# Editing a minibinder against mycothiol acetyltransferase

The target, mycothiol acetyltransferase from Alphaproteobacteria (possibly one domain of it): MIRRADQSDAPAIAELQQLTWREAYAGLLPTPLLDGLALPRLYRTWRAELIRQDGDLDLGIFIAETEDGKALGYATCGAATLQSQDLLGDGEIHQLYVRASHQGRGLGRALMLACSRWLLMRGLFSGGLWVVKGNERARAFYESIGGELIGDRRDSMQGWQIPVVGYGWEDLHELAGLESEVPSWL

The starting binder, 88 residues long: MDPNLTIDELLELLRRGEGDSREVIKLLGEKLLAMPPSSPEFIENREKVRELIAEFSENPTPDTNRIVAILGMMLRETEPDYDFNRFV

Backbone model:
Amino acid sequence: MIRRADQSDAPAIAELQQLTWREAYAGLLPTPLLDGLALPRLYRTWRAELIRQDGDLDLGIFIAETEDGKALGYATCGAATLQSQDLLGDGEIHQLYVRASHQGRGLGRALMLACSRWLLMRGLFSGGLWVVKGNERARAFYESIGGELIGDRRDSMQGWQIPVVGYGWEDLHELAGLESEVPSWL
Amino acid sequence: MDPNLTIDELLELLRRGEGDSREVIKLLGEKLLAMPPSSPEFIENREKVRELIAEFSENPTPDTNRIVAILGMMLRETEPDYDFNRFV
């Protein structure tokens, strides 16, 4: 099930970020970046973000969980960063991750649907995302739901240059149709 | 857009709906990043942005909702300890 996160979710999201990034990016991103995903720092970051989503940031932060509350994935979305506006339009999915053990079950599509609905509600009708260029699984997923490759760049992350590619949707209503394909256990 | 506009002038452009709001907010963010982060000027100008967000939130329209979202992201990106990792 997809729901909007609240402040009490900070520990669960911090753990999800650590686990999902290590699952997705081992061998793809520099090991020091992955080793730097220490839970105390991640918890402080997510606590601050979750407090501010109800304040001055206007962010959509979502959790995918089982009926009994086991957290399996998360996503964040909002206005495109200033660096992304030339390529992605007004909206951006900033993060979207699902535990490797539960991929291929429609959680990624359900998280994208939640993000698209949030962005549309905020008047952000077009948008996109940046994905690590070597992350072939994620790229195939975004292409399968209609994302168009719109550019590339290098992100600076702790001094490392990370090649990324951008996928965009000119009309985020295109993603609103994903609802009929969400698994029943969501 | 005149790069020498002051922050107050940029905020007023947003209040009046004049110019391209994305360009105005981009310039606003650049001016904030040019200020020392501990300065009273930096702190005061960020508070002015929060006040504008509150003003727009009192009478929401699609255009003001869009501006609020973009201003919020600009505030996040201009924080002095903001880590630009795309993964946070």
């Amino acid at each position: 099930m997809i729901r909007r996160a609240d402040q009490s979710d900070a520990p669960a999201i911090a753990e999800l970020q650590q686990l999902t990034w290590r699952e997705a990016y081992a061998g793809l991103l520099p090991t020091p970046l992955l080793d730097g995903l220490a839970l105390p720092r991640l918890y402080r970051t997510w606590r601050a973000e979750l407090i501010r989503q109800d304040g001055d940031l206007d962010l959509g932060i979502f959790i995918a969980e089982t009926e009994d509350g086991k957290a399996l994935g998360y996503a964040t979305c909002g206005a495109a960063t200033l660096q992304s506006q030339d390529l992605l339009g007004d909206g951006e999915i900033h993060q979207l991750y699902v535990r490797a053990s539960h991929q291929g079950r429609g959680l990624g599509r359900a998280l994208m649907l939640a993000c698209s609905r949030w962005l549309l509600m905020r008047g952000l009708f077009s948008g996109g995302l940046w994905v690590v260029k070597g992350n072939e699984r994620a790229r195939a997923f975004y292409e399968s739901i209609g994302g168009e490759l719109i550019g590339d760049r290098r992100d600076s992350m702790q001094g490392w240059q990370i090649p990324v590619v951008g996928y965009g949707w000119e009309d985020l209503h295109e993603l609103a149709g994903l609802e009929s394909e969400v698994p029943s256990w969501l | 857009m005149d790069p020498n506009l002051t922050i107050d002038e940029l905020l007023e452009l947003l209040r009046r709906g004049e110019g391209d709001s994305r360009e105005v907010i981009k310039l606003l963010g650049e001016k904030l990043l040019a200020m020392p982060p501990s300065s009273p000027e930096f702190i005061e100008n960020r508070e002015k942005v929060r006040e504008l967000i509150a003003e727009f939130s009192e009478n929401p329209t699609p255009d003001t909702n869009r501006i609020v979202a973009i201003l919020g992201m600009m505030l996040r990106e201009t924080e002095p300890d903001y880590d630009f990792n795309r993964f946070v």

The site includes acidic target residues (E49, D56, D58, D90), a surface around A79, T81 and L82, and a hydrophobic patch formed by W21, Y25, V132 and M157. The binder's helices meet the first two regions, and its C-terminal tail reaches the third.

All structures and binding effects here are computed, so treat them as plausible estimates rather than measurements. Each candidate edits the working design, the best so far. Edited residues belong to the binder, and the partners they touch belong to the target.

## 1. N85→L and V88→F

In the tail, N85 rests on target M157, while V88 grazes Q95. Predicted affinity after these edits is reduced. The pose shifts: L85 meets target T45, W46 and E49, F88 enters the hydrophobic patch, and binder R66 loses its salt bridge to D90. The new tail packing may come at the helices' expense.

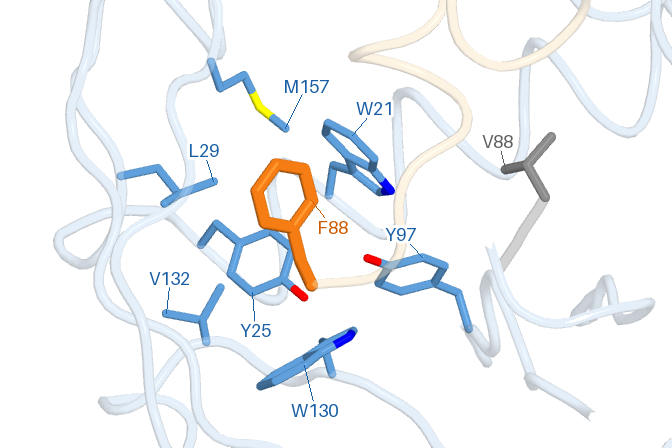
V88→F near target W21, Y25 and M157, with the old binder laid onto the new pose (old side chain gray, new orange, target residues blue). Throughout, dashed lines are the polar contacts of just the one model drawn; the description keeps to bonds found in a majority of the models.

## 2. R86→E and F87→E

R86 brushes target T81, H94 and Q95, and F87 lies against W21, V132 and M157. With both edits in place, modelled affinity worsens sharply. No reliable pose emerges, plausibly because a hydrophobic patch cannot repay the cost of stripping water from carboxylates.

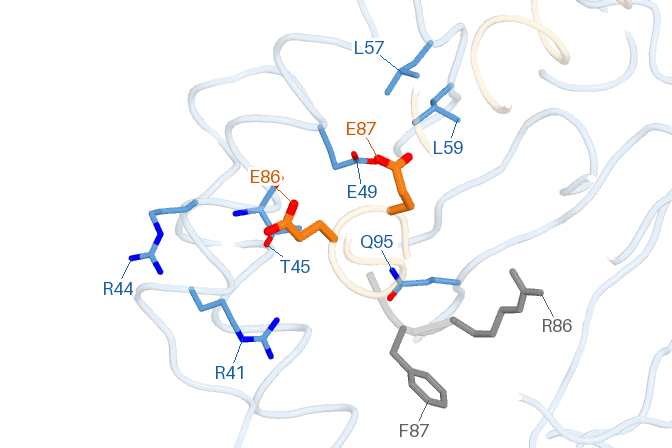
R86→E and F87→E laid onto the earlier pose, with target R41, E49 and Q95.

## 3. A69→N and F87→I

A69, on helix 4, touches target L124, and F87 sits on the hydrophobic patch. This candidate is predicted to be a looser binder than the working design. N69 adds target R122, and I87 makes backbone hydrogen bonds with H94 and Y97, but binder R50 loses its salt bridge to D56. Either edit could be responsible.

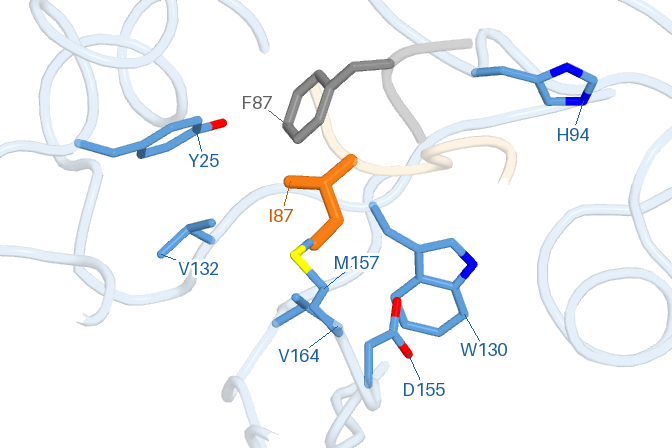
F87→I near target Y25, H94 and V132, with the old binder laid onto the new pose.

## 4. M73→Q and R86→S

M73, on helix 4, covers target A79, T81 and H94, while R86 makes only glancing contact. As a result of these edits, predicted affinity is gained, and both carry forward. Q73 keeps A79 and T81, and S86 settles against H94. A smaller residue at 86 may help seat the tail, though the two effects are not separated.

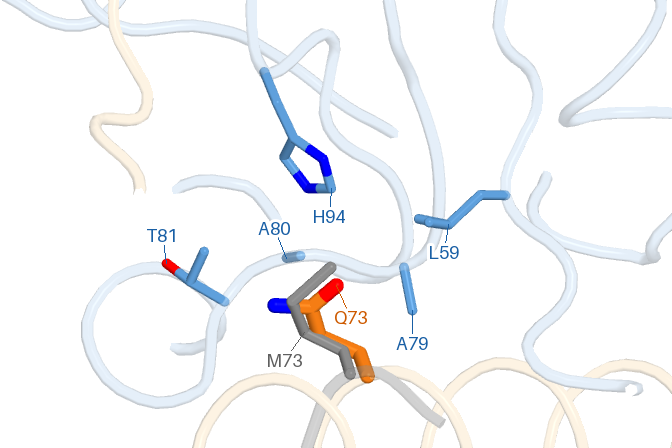
M73→Q beside target A79, T81 and H94.

## 5. V68→W and F87→I

V68, on helix 4, skims target D58 and R122. F87 now nestles among W21, Y25, L29, W130, V132 and V164. The pair is expected to render the binder less potent at binding. W68 leans on R122, I87 covers less of the patch, and binder V88 loses a backbone hydrogen bond to Y25. Tryptophan apparently offers too little to offset any cost in the tail.

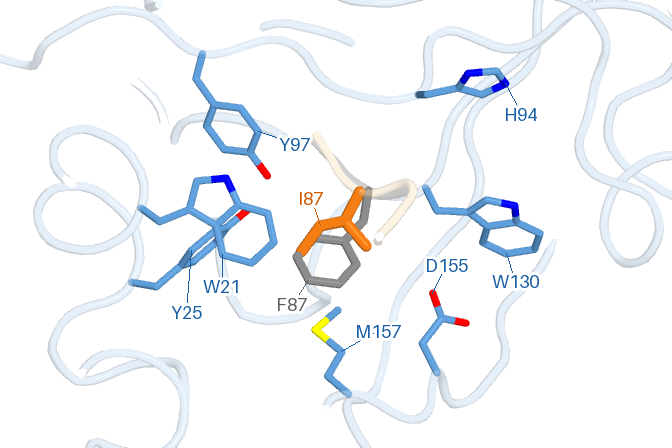
F87→I beside target W21, Y25 and M157.

## 6. S57→R and F87→I

S57, on helix 3, has no stable partner, and F87 fills the hydrophobic patch. Computed affinity after these edits is improved, so both join the working design. R57 forms salt bridges with target D56 and D58, while I87 retains the backbone bonds to H94 and Y97. Since F87→I also appears in two unsuccessful candidates, the new charge pairing probably drives the gain.

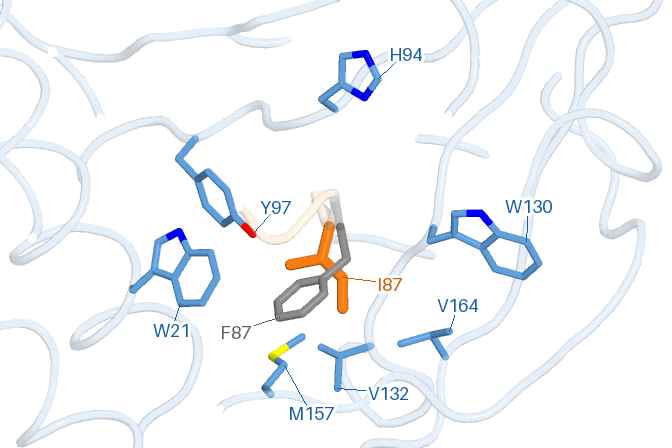
F87→I among target W21, V132 and V164.

## 7. R22→K and G72→S

R22, on helix 2, contacts target Q85 and G89 and pairs with D90. G72, on helix 4, scarcely reaches L57. The candidate is predicted to be a tighter binder and becomes the working design. K22 keeps Q85 and D90, while S72 fits against L57 and D58 and hydrogen-bonds to the D58 backbone. Serine plausibly fills a gap that glycine leaves open.

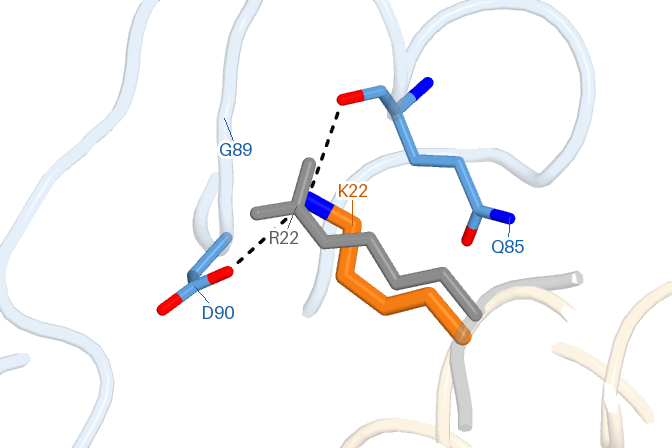
R22→K beside target Q85, G89 and D90.

## 8. K22→S and R66→N

K22 and helix 4's R66 both pair with target D90. K22 also holds Q85, and R66 touches R122 and L124. These edits cost a great deal of predicted affinity. S22 hardly reaches Q85, and N66 bonds only to the G123 backbone. Removing both positive partners of D90 is the likely cause.

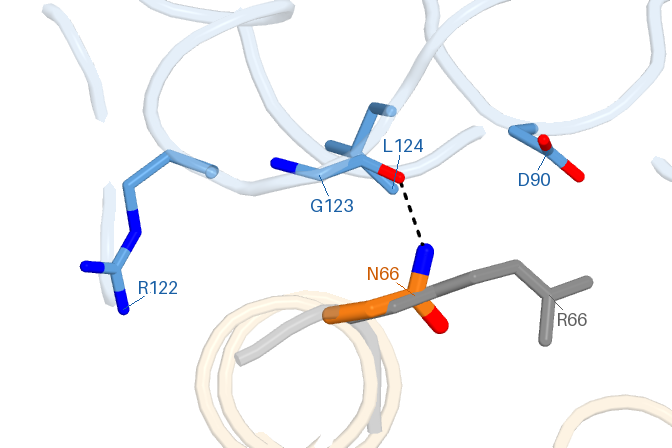
R66→N near target D90, G123 and L124.

## 9. E77→L and N85→P

E77, on helix 4, touches target T81 and hydrogen-bonds to the L82 backbone, while N85 contacts Q95 and M157. The edits render the binder less potent in the prediction. L77 still touches L82, and P85 keeps the Q95 bond but trades M157 for W21. Leucine's side chain cannot accept a hydrogen bond, which may contribute.

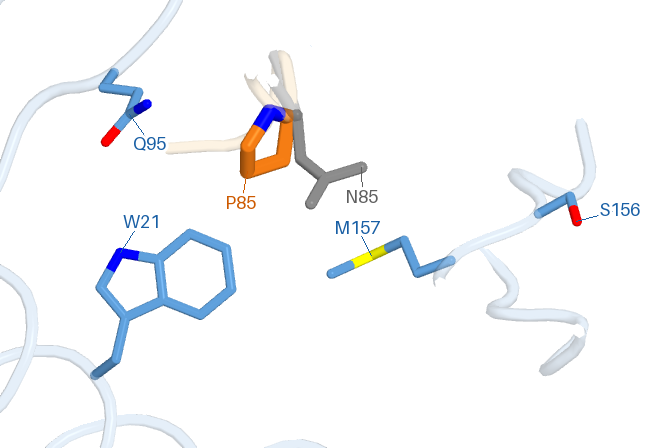
N85→P near target W21, Q95 and M157.

## 10. R50→Q and R57→F

On helix 3, R50 pairs with target D56, and R57 pairs with D58 while bonding to the D56 backbone. Predicted affinity after these edits is greatly reduced. Q50 has no lasting contact, and F57 merely rests on D56. This acidic loop appears to need positive partners.

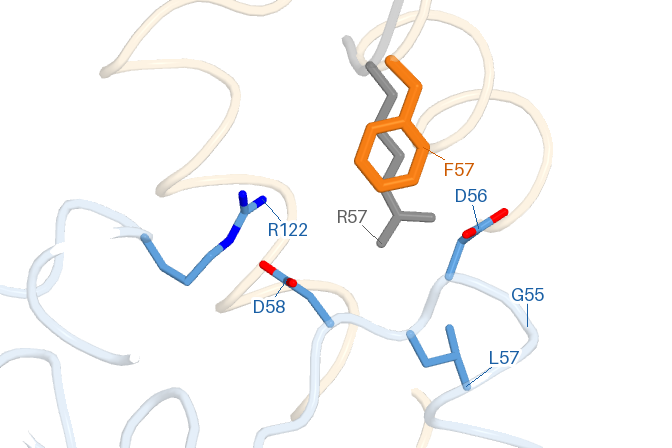
R57→F beside target D56, L57 and D58.

## 11. K22→R and I70→Y

K22 holds target Q85 and D90, and I70, on helix 4, grazes A79 and Q85. With these edits, modelled affinity worsens. R22 keeps D90 but exchanges Q85 for G89, while Y70 meets A79, L124 and D90. Binder R57 loses contact with D56, so the larger side chains may displace the helices.

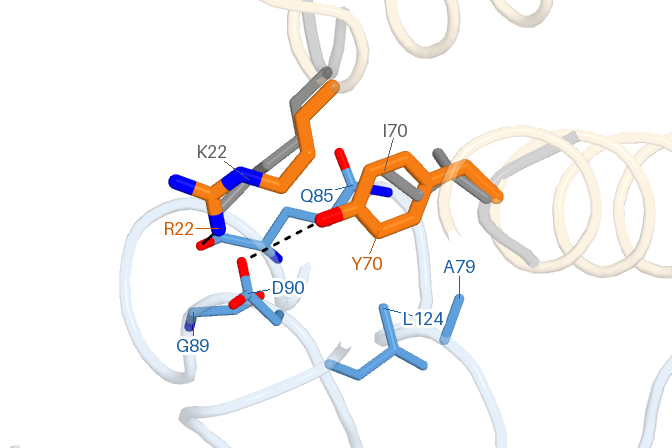
K22→R and I70→Y near target A79, Q85 and D90.

## 12. K26→L and R66→A

K26, on helix 2, lightly touches target L82, Q85 and D86, while R66 pairs with D90. This candidate is expected to be a far looser binder than the working design. L26 meets L82 and A66 meets G123, but these small contacts probably cannot replace arginine's charge and reach.

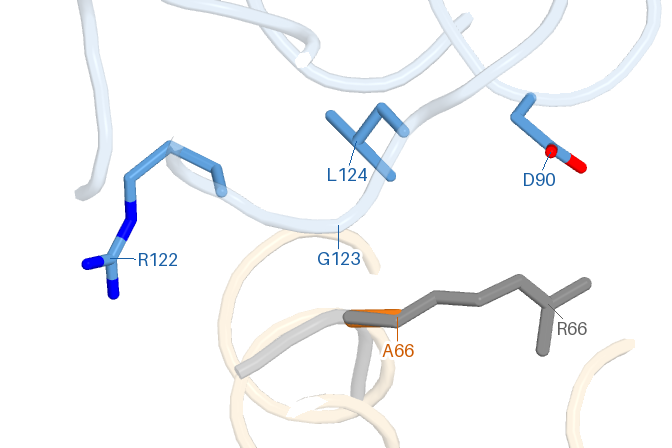
R66→A near target D90, R122 and G123.

## 13. F42→R and N65→T

F42, on helix 3, makes no consistent target contact, and N65, on helix 4, lies against R122. The result is a gain in predicted affinity, and both edits are kept. R42 also lacks a partner, T65 still touches R122, and binder R66 adds G123. These contacts do not clearly explain the gain.

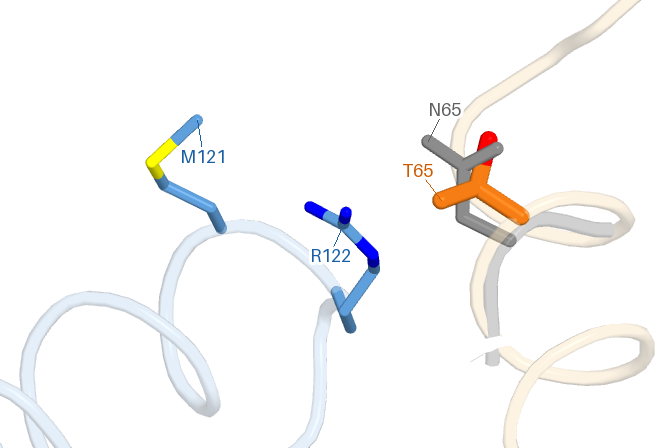
N65→T beside target M121 and R122.

## 14. R66→H and Q73→R

R66 engages target D90 and G123, while Q73 covers A79 and T81. The edits are predicted to make binding less potent. R73 adds a hydrogen bond to H94, and H66 bonds to the G123 backbone but gives up D90. Histidine, shorter and mostly neutral, seems a poor substitute for arginine.

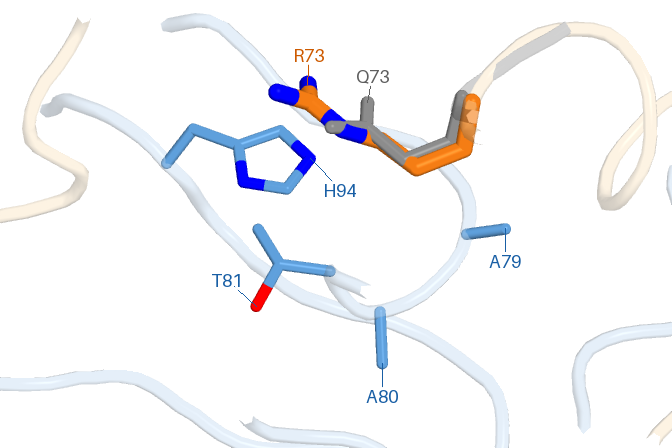
Q73→R beside target A79, T81 and H94.

## 15. K22→L and E23→N

K22 contacts target Q85 and D90, and its neighbor E23 just brushes Q85. Predicted binding is on par with the working design, which stays unchanged. L22 retains packing against Q85, and N23 has no regular partner. The salt bridge from position 22 thus looks dispensable while binder R66 remains.

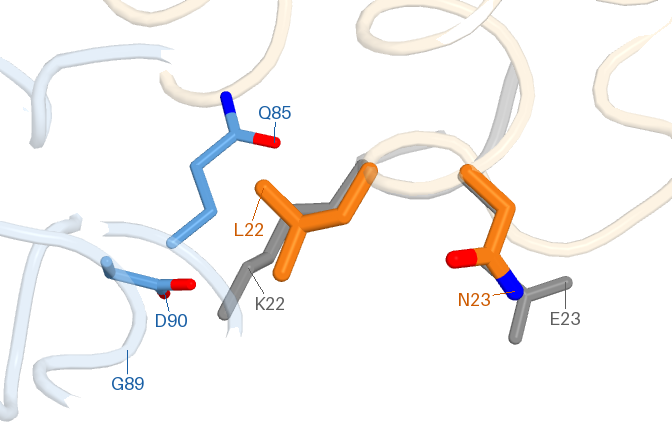
K22→L and E23→N near target Q85, G89 and D90.

## 16. K22→R and S72→G

K22 holds target Q85 and D90, while S72 sits against L57 and D58. As a result of these reversions, computed affinity is lost. R22 keeps D90 but drops the backbone bond to Q85, and G72 loses the D58 bond. Given the tolerance for leucine at 22, losing serine is the likelier cause.

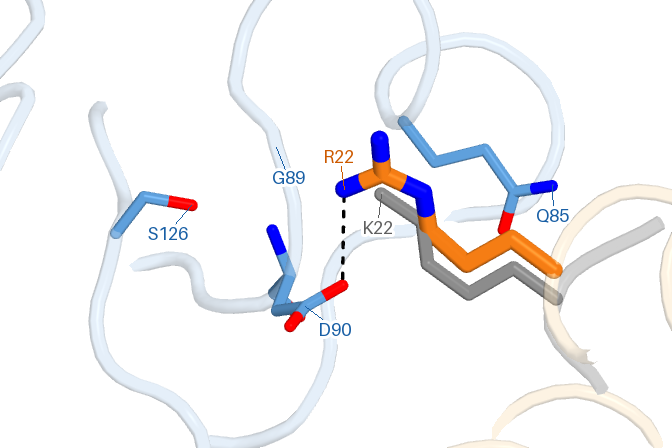
K22→R near target Q85, G89 and D90.

## 17. R57→F and Q73→I

R57 grips target D56 and D58, and Q73 rests on A79 and T81. The pair is expected to render the binder far less potent at binding. No dependable pose is found. Both candidates carrying F57 fare very poorly, which suggests the lost charge matters, although neither isolates it.

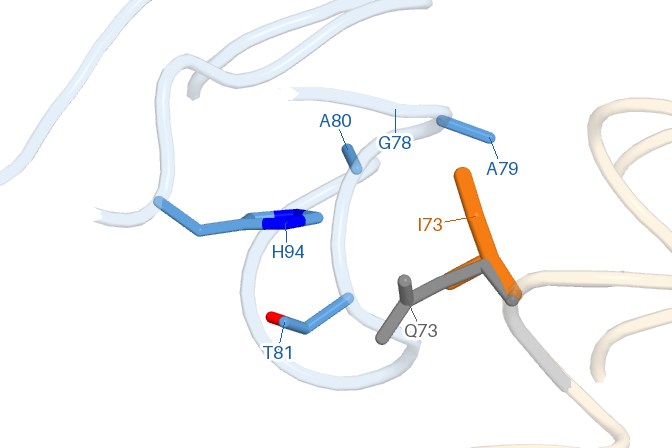
Q73→I laid onto the earlier pose, with target A79, T81 and H94.

## The final design and what the target favors

Candidate 13 is the best overall, with far better predicted binding than the start. It carries R22→K, F42→R, S57→R, N65→T, G72→S, M73→Q, R86→S and F87→I.

Its sequence: MDPNLTIDELLELLRRGEGDSKEVIKLLGEKLLAMPPSSPERIENREKVRELIAEFRENPTPDTTRIVAILSQMLRETEPDYDFNSIV

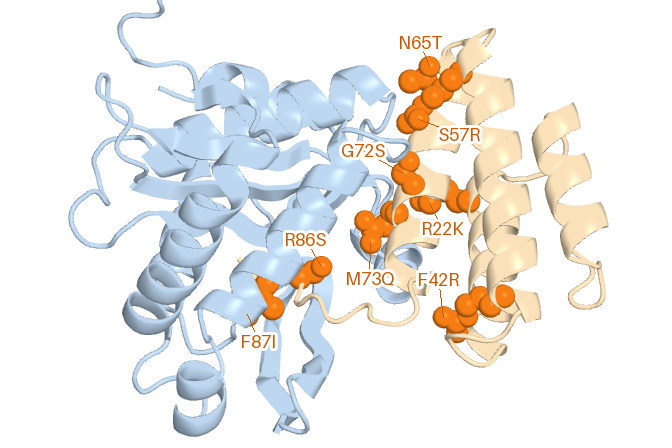
The final complex, with the target pale blue, the binder pale orange and side chains that differ from the start as orange spheres.

The predictions favor positive side chains facing the target's aspartates: binder R50 at D56, R57 at D58 and R66 at D90. Along helix 4, they favor small, polar S72 against the target's D58 backbone, Q73 over A79 and T81, and E77 bonding to the L82 backbone. Binder R76 and E79 pair with target E49 and R52, though neither is tested. Position 22 appears to accept lysine or leucine against Q85.

In the binder's tail, the predictions favor a small residue at 86 and a hydrophobic one at 87, with the backbones of 87 and 88 hydrogen-bonded to target H94 and W130. Because the edits come in pairs, these individual preferences are inferences. The predictions discourage the combinations that add aromatic bulk at 68, 70 or 88, and most strongly those that put acids at 86 and 87 or remove the arginine at 57 or 66.